Side-chain substitutions in a minibinder directed at endoribonuclease YbeY

The target is endoribonuclease YbeY from Alphaproteobacteria.

Target sequence: MPSADFKITYEIAIDSSVWKKHLPDSEKIIARALQEIAENCKLNGEVSILLTNDAKIRQLNNDFRGKDKPTNVLSFPQHSSSTPHLIGGDMGGLGDIALALETLQREAAEQEKTLPAHFTHLFVHGVLHLLGYDHEDDDEQEDMENKEVEILHKLGVGNPYI

Starting minibinder sequence: RRLRGKRIKAPGGLFFYANDADDDDEDAEDPADAGATPAERRARFLAMLQALRRMRREALRRNGSVRQ

A model of the two together, with the target as the first chain:
């Protein structure tokens, strides 16, 4: 059978120097997560990633939503009119993801999770949104959550929905 | 804990996602902006995306990163 290499390339911009202090494995986690997603969904693509802080994501949140407060993840799909995970193959640019360190730290503490585990979950969740997964109804939500759990298991992260 | 946010509609059939989105996240046309065409609203949304991408490129210049 012909061998197919599936790969999601990425470019990570770290906008806050404290990311490397608090999550030194962030690039390794991103690389492993994207490879698992690429293989699972049988596609190639590119993701643009901004690892930022509450101040910057608050500015983005206000610009795009009119809500002057931080959030954990903002995801901007390039393929709003299609469903990349159902199409597969060469997708080109998949979109942009921004994550805020301080919000992730607070949430991890509140949920009694390690920062790496919480980051891995939210990053996978954000990438699946770039691939057209949604949770608008119960069937879509179950499908997306099942996909997340499958991917997270391969990454050594426990099911965040139990 | 389930993530309960919904996708947020943007002009021109575009979407984006925030995990704390709710029914108050309306990207529907503001009546006070009745002079803006759908194309102009879409162009504004795309301009905001380019500003995000510029922010990201500036961070890359300051801190470097790994591409793969």
């Amino acid at each position: 059978m012909p061998s197919a290499d599936f790969k999601i390339t990425y470019e990570i911009a770290i906008d806050s120097s404290v990311w490397k202090k608090h999550l030194p494995d962030s690039e390794k986690i991103i690389a492993r997560a994207l490879q698992e997603i690429a293989e699972n969904c049988k596609l190639n693509g590119e993701v643009s990633i901004l690892l930022t802080n509450d101040a910057k994501i608050r500015q983005l949140n206000n610009d795009f939503r009119g809500k002057d407060k931080p959030t954990n993840v903002l995801s901007f799909p390039q393929h709003s009119s299609s469903t990349p995970h159902l199409i597969g193959g060469d997708m080109g640019g998949l979109g942009d993801i921004a994550l805020a360190l301080e919000t992730l730290q607070r949430e991890a503490a509140e949920q009694e999770k390690t920062l790496p585990a919480h980051f891995t979950h939210l990053f996978v969740h954000g990438v699946l949104h770039l691939l057209g997964y949604d949770h608008e109804d119960d069937d879509e939500q179950e499908d997306m959550e099942n996909k997340e759990v499958e991917i997270l298991h391969k990454l050594g992260v426990g099911n965040p929905y139990i | 804990r389930r993530l309960r946010g919904k996708r947020i509609k943007a002009p021109g059939g575009l979407f984006f996602y925030a995990n704390d989105a709710d029914d108050d996240d309306e990207d529907a046309e503001d009546p006070a902006d009745a002079g803006a065409t759908p194309a102009e609203r879409r162009a504004r949304f795309l301009a905001m995306l380019q500003a995000l991408r510029r922010m990201r490129r500036e961070a890359l210049r300051r801190n470097g990163s790994v591409r793969q």

Every structure and every statement about binding here comes from computation, not measurement.

The first candidate carries L14Y/D27H/M55P, and its predicted effect on binding, judged against the starting design, is a large reduction. No reliable pose emerges. The binder's Leu14 and Asp27 make little or no contact, whereas its helical Met55 rests on the target's Leu50, Lys56 and Leu60. Proline lacks a backbone hydrogen-bond donor and may disrupt that helix, although its effect is not isolated.

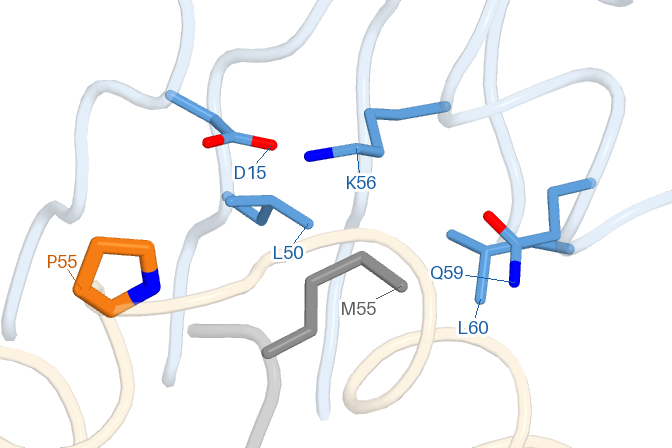
M55P, laid onto the earlier pose, near the target's Leu50, Lys56 and Leu60, with the old side chain gray, the new orange and target residues blue. Each close-up shows one of several predicted models, with close polar atoms joined by dashes; the text goes by what most predictions agree on, which may be fewer bonds.

R1I/R53I leaves the modelled hold on the target looser than that of the starting design, which remains the running best. The binder's Ile1 keeps a backbone hydrogen bond to the target's Pro160 and adds contact with Gln111. Ile53, however, loses the arginine's salt bridge to the target's Asp96. That loss is the likelier cost, even though the binder's Arg56 takes up the pairing.

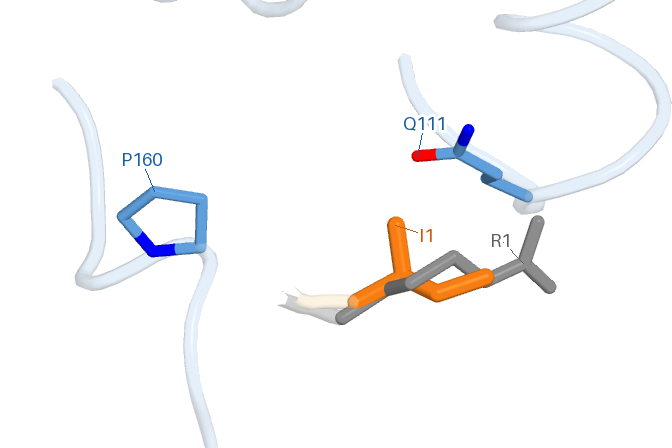
R1I with the target's Gln111 and Pro160.

With G5F/R67S applied, binding is predicted to weaken. The new ring in the binder's loop lies against the target's Val73, His125 and His129, but the binder's Asn19 loses its hydrogen bond to His125, possibly through crowding. Ser67 also gives up the arginine's salt bridges to the target's Glu11 and Glu46. Either change could be responsible.

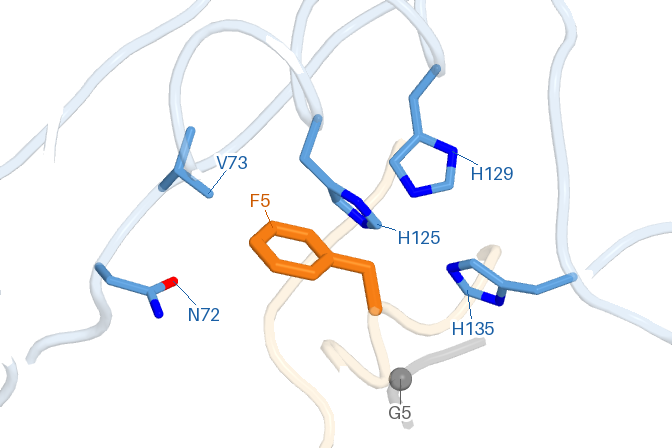
G5F with the target's Val73, His125, His129 and His135.

If L49A/L60I is introduced, the computed verdict is improvement, and this candidate becomes the running best. In the binder's helix, Ala49 keeps the target's Phe76 but loses Phe64, while Ile60 keeps Ala13 but loses Glu11. These losses do not explain the gain. A small resettling may, since the binder's Lys9 now forms a salt bridge with the target's Glu136.

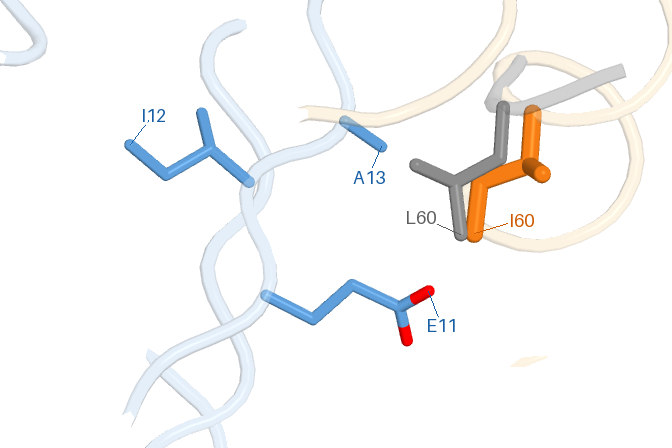
L60I with the target's Glu11, Ile12 and Ala13.

The expected effect of Y17L/R56N, judged against the running best, is a reduction in binding. The binder's Tyr17, on its second strand, hydrogen-bonds to the target's Ser75 backbone and to Asp134; leucine makes neither bond and rests only on His125 and His129. Asn56 loses the salt bridge to the target's Glu11 and hardly reaches Ala13, Ser48 and Leu50. Both replacements seem too short for their sites.

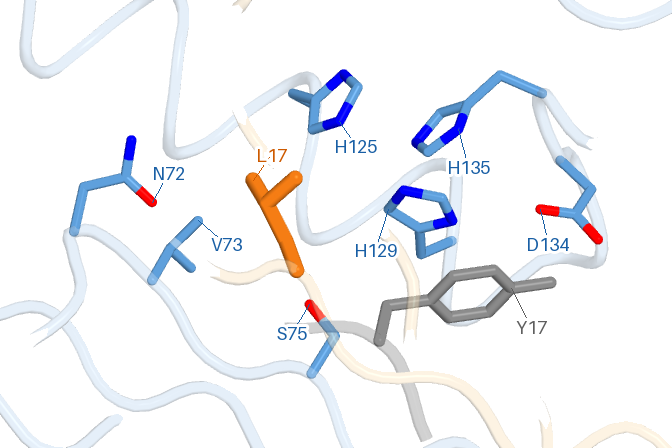
Y17L with the target's Ser75, His125, His129 and Asp134.

D33W/F45Y/R56Y tightens the predicted hold, and all three substitutions are carried forward. The binder's Trp33 hydrogen-bonds to the backbone of the target's Phe64, where aspartate had no lasting contact, and Tyr45 stays on Phe76. Tyr56 spreads across the target's Glu11, Ala13, Ser48, Ile49 and Leu50, trading the salt bridge for hydrogen bonds to Glu11. A ring with a polar tip suits this mixed surface, but the credit cannot be apportioned.

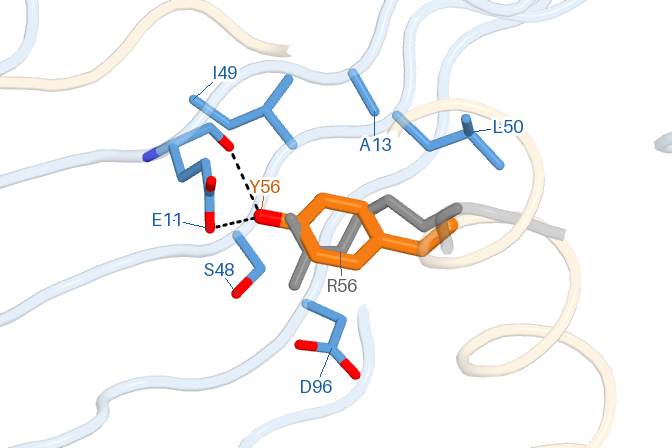
R56Y with the target's Glu11, Ala13, Ser48, Ile49 and Leu50.

With D22I/A32N/Y56I applied, predicted binding falls sharply, and no pose can be assigned with confidence. In the running best, the binder's Asp22 has no stable partner, while Ala32 sits against the target's Arg65 and bonds to its backbone. Asparagine may disturb that fit, and isoleucine at position 56 has neither the reach nor the hydroxyl of tyrosine.

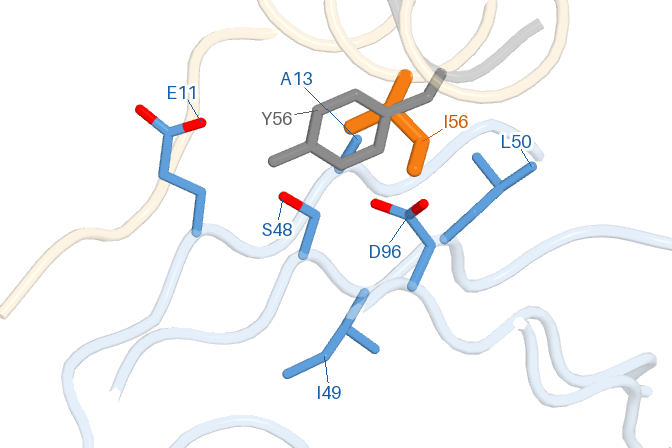
Y56I with the target's Glu11, Ala13, Ser48 and Leu50.

Introducing L3A/M48S brings a computed verdict of severe impairment. The binder's Leu3 lies on the target's His121, Leu122 and His125, none of which alanine holds. Its Met48 spans the target's Leu60, Phe64, Arg65 and Phe76, of which serine keeps only Phe64. The loss of nonpolar bulk at two separate sites probably accounts for the decline.

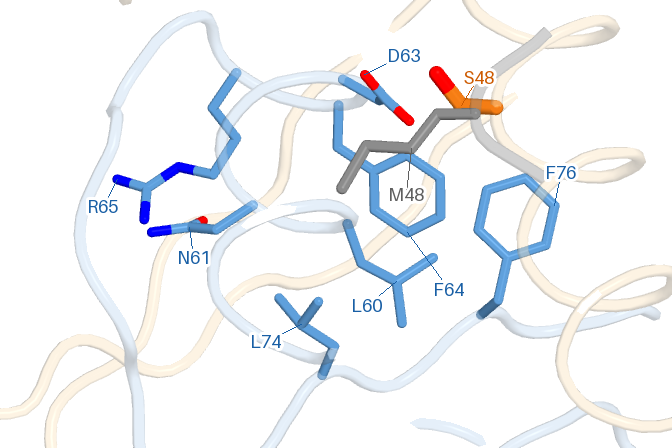
M48S with the target's Leu60, Phe64, Arg65 and Phe76.

The predicted effect of G5S/A21P is an improvement, making this the running best. Where glycine only brushed the target's His135, the binder's Ser5 hydrogen-bonds to His125 and His129 and, through its backbone, to His135. A small hydroxyl plausibly suits these histidines better than the phenylalanine tried earlier. Pro21 adds the target's Thr103 to alanine's contact with Glu107 and may stiffen the binder's loop, so both substitutions could contribute.

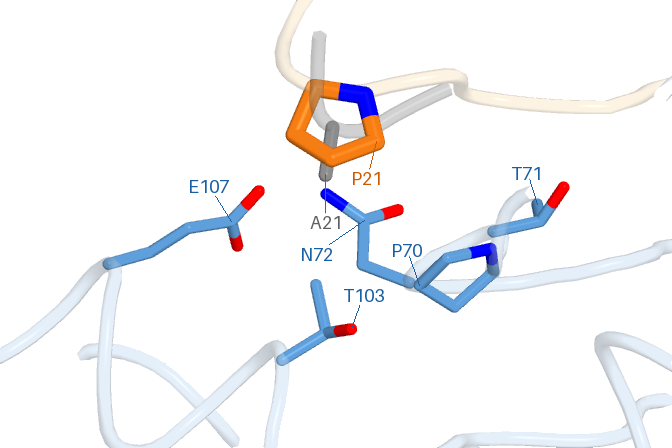
A21P with the target's Thr103 and Glu107.

F15V/Y56R leaves the modelled hold about as it was, and the running best is retained. The binder's Val15 keeps the target's Ser80 but loses Pro77. Arg56 forms a salt bridge with the target's Glu11, hydrogen-bonds to the backbones of Glu11 and Ile49, and still covers Ser48 and Leu50. Arginine apparently can stand in for tyrosine, which cautions against crediting the earlier gain to R56Y alone.

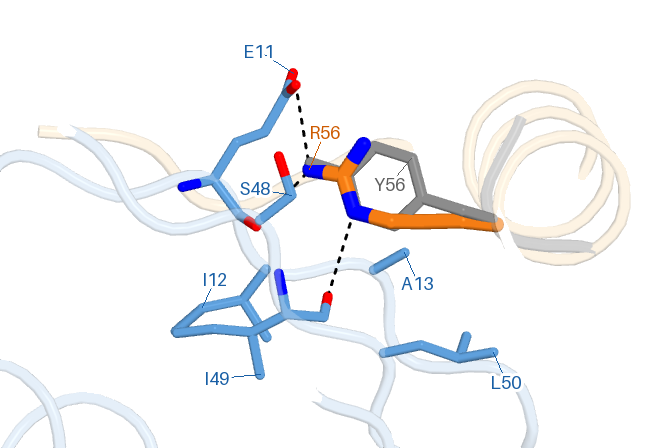
Y56R with the target's Glu11, Ser48, Ile49 and Leu50.

With M55L/Y56R applied, binding is presumably maintained, and neither substitution is adopted. The binder's Arg56 repeats the contacts just described. Leu55 keeps the target's Lys56 and Leu60 and loses only Leu50. Unlike proline, leucine is comfortable in a helix, and it seems to preserve enough of methionine's nonpolar packing.

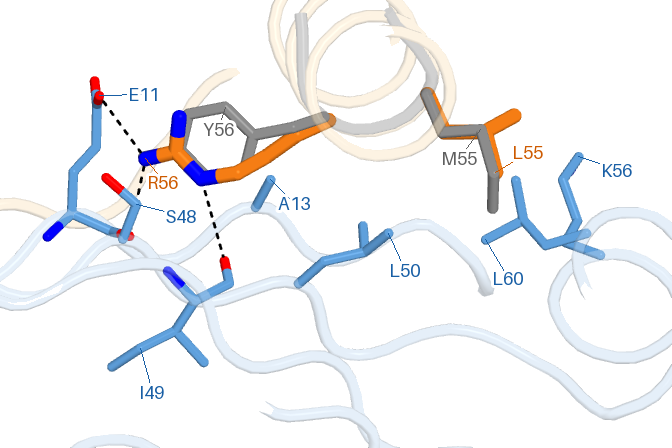
M55L/Y56R with the target's Glu11, Leu50, Lys56 and Leu60.

If D30Y/R53T is introduced, the predicted result is a large impairment. The binder's Asp30 forms salt bridges with the target's Arg65 and Lys67; tyrosine keeps only uncharged contact with Lys67, and the neighbouring Pro31 and Ala32 also lose contacts. Thr53 forfeits the salt bridge to the target's Asp96. Both candidates lacking Arg53 fare worse, which suggests that it matters, though neither isolates it.

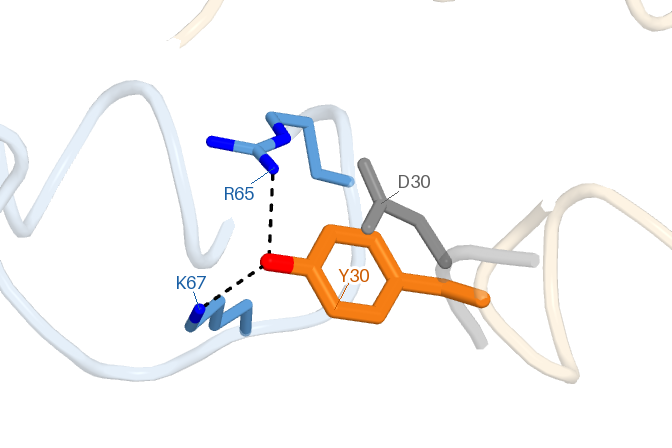
D30Y with the target's Arg65 and Lys67.

The computed effect of N19H/R42L is roughly neutral, so the running best stands. The binder's His19 reproduces the contacts of asparagine, including backbone hydrogen bonds to the target's Asn72 and Val73. Such strand pairing can survive a change of side chain. Position 42 of the binder makes no persistent contact as either arginine or leucine.

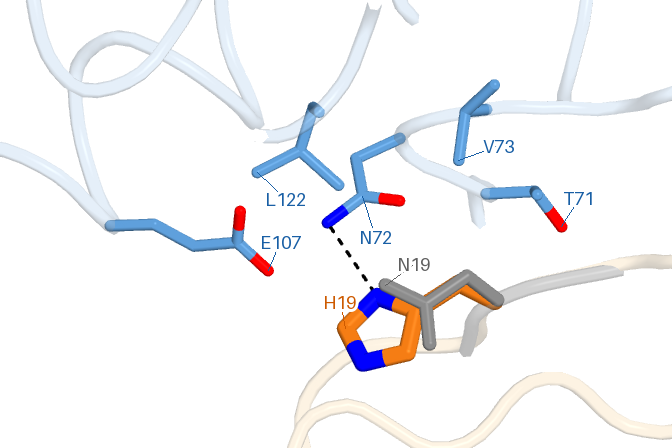
N19H with the target's Asn72 and Val73.

F16L/Y56I leaves the predicted hold much looser. The binder's Phe16 touches the target's Arg65, Leu74 and Phe76, whereas leucine reaches only Phe76. Ile56 retains Leu50 alone on the target and makes no hydrogen bonds to Glu11. Asparagine and isoleucine at this position have appeared only in weaker candidates, which suggests a need for both length and a polar end.

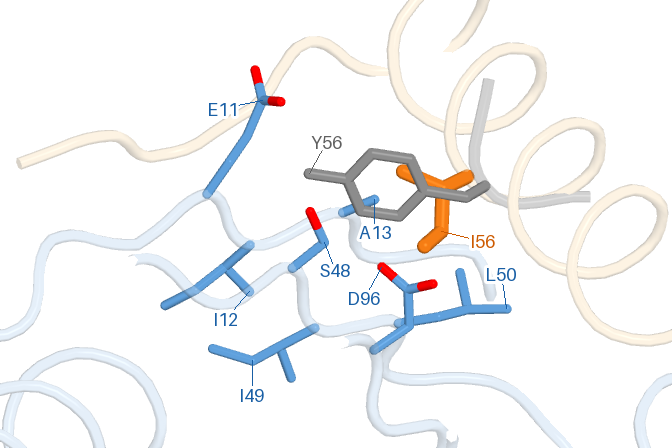
Y56I with the target's Glu11, Ala13, Ile49 and Leu50.

With K6Q/L14D applied, binding is expected to be greatly reduced. The binder's Gln6 replaces a like-charge approach to the target's Arg65 and Lys67 with hydrogen bonds, and Asp14 gains a hydrogen bond to Ser80, which leucine only grazed. These apparently favourable contacts do not explain the outcome. Aspartate is a poor strand former and might unsettle the binder's fold.

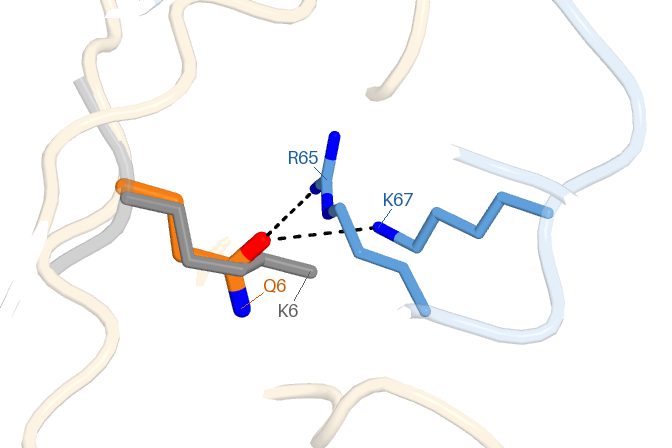
K6Q with the target's Arg65 and Lys67.

For P21N/R44E/A47D, the computed verdict is a large impairment. The binder's Asn21 loses the target's Thr103 and scarcely meets Glu107, while Asn19 loses its backbone bond to Asn72. Glu44 and Asp47 still touch the target's Phe64, but they put negative charges beside an aromatic ring. Either a slacker loop or these poorly matched charges could be at fault.

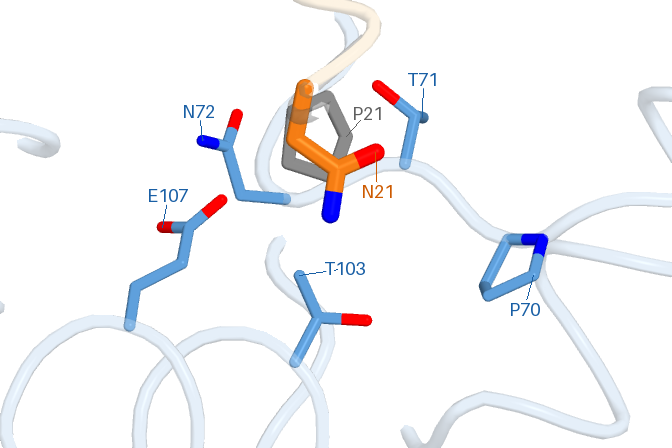
P21N with the target's Thr103 and Glu107.

The predicted effect of D30Q/Q68T is a reduction in binding. The binder's Gln30 hydrogen-bonds to the target's Arg65 but loses both salt bridges, again suggesting that an acid suits this site. Terminal Thr68 keeps the backbone pairing with the target's Tyr10, but loses a further hydrogen bond to it and exchanges contact with Lys7 for Thr9.

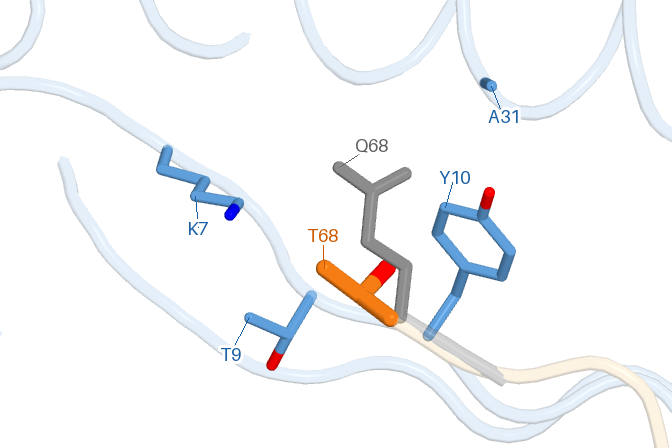
Q68T with the target's Lys7, Thr9 and Tyr10.

D20E/I60E leaves the modelled hold essentially unchanged, and it is not carried forward. The binder's Glu20 keeps the salt bridges to the target's Arg65 and Lys67 and the hydrogen bond to Thr71, so charge seems more important here than length. Glu60 has only marginal contact with the target's Ala13, and the binder's Tyr56 loses some contacts, apparently at little net cost.

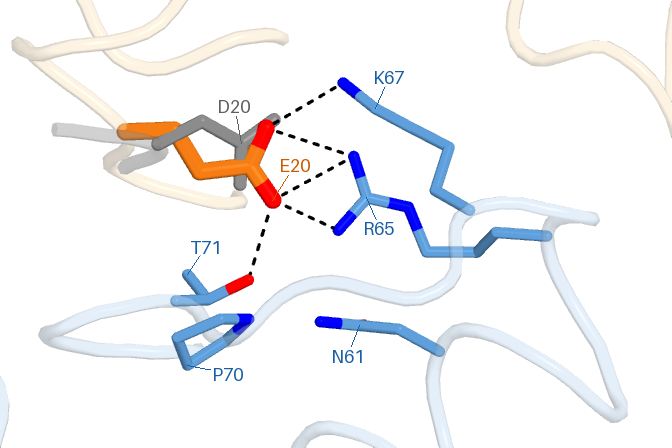
D20E with the target's Arg65, Lys67 and Thr71.

The best design overall therefore carries G5S/A21P/D33W/F45Y/L49A/R56Y/I60 in place of Leu60. It has a confidently modelled interface and is predicted to bind far better than the starting design.

Final sequence: RRLRSKRIKAPGGLFFYANDPDDDDEDAEDPAWAGATPAERRARYLAMAQALRRMYREAIRRNGSVRQ

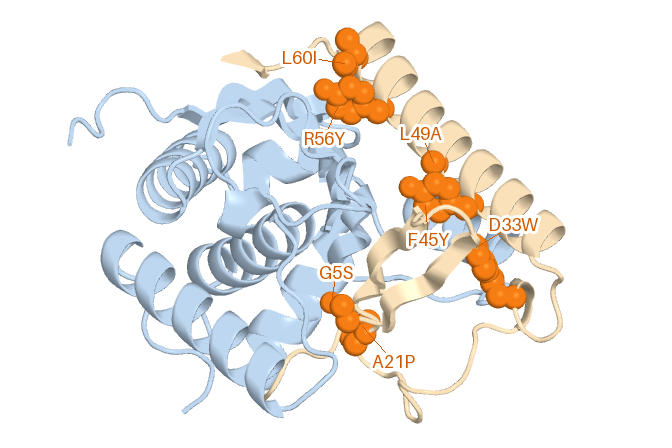
The whole final complex, with the target pale blue, the binder pale orange and side chains that differ from the start as orange spheres.

Since substitutions were always made in groups, the preferences of single positions remain inferences. The predictions favour substantial nonpolar side chains at two sites: binder Leu3 against the target's His121, Leu122 and His125, and binder Phe16 and Met48 against the surface around the target's Phe76. Binder position 55 accepts methionine or leucine. Position 56 favours a long side chain with a polar tip, tyrosine or arginine, that crosses the target's Leu50 and bonds to Glu11.

Among polar contacts, the predictions favour acids at binder positions 20 and 30, facing the target's Arg65 and Lys67, and arginine at position 53, facing Asp96. They also favour serine at binder position 5 among the target's histidines, tyrosine at 17 beside Asp134, proline at 21, and preserved backbone pairing through positions 17, 19 and 68. Binder positions 15, 42 and 60 appear more permissive. The changes to avoid are shrinking the nonpolar anchors, shortening position 56, removing the paired charges, and placing proline within the helix or acids against the target's Phe64.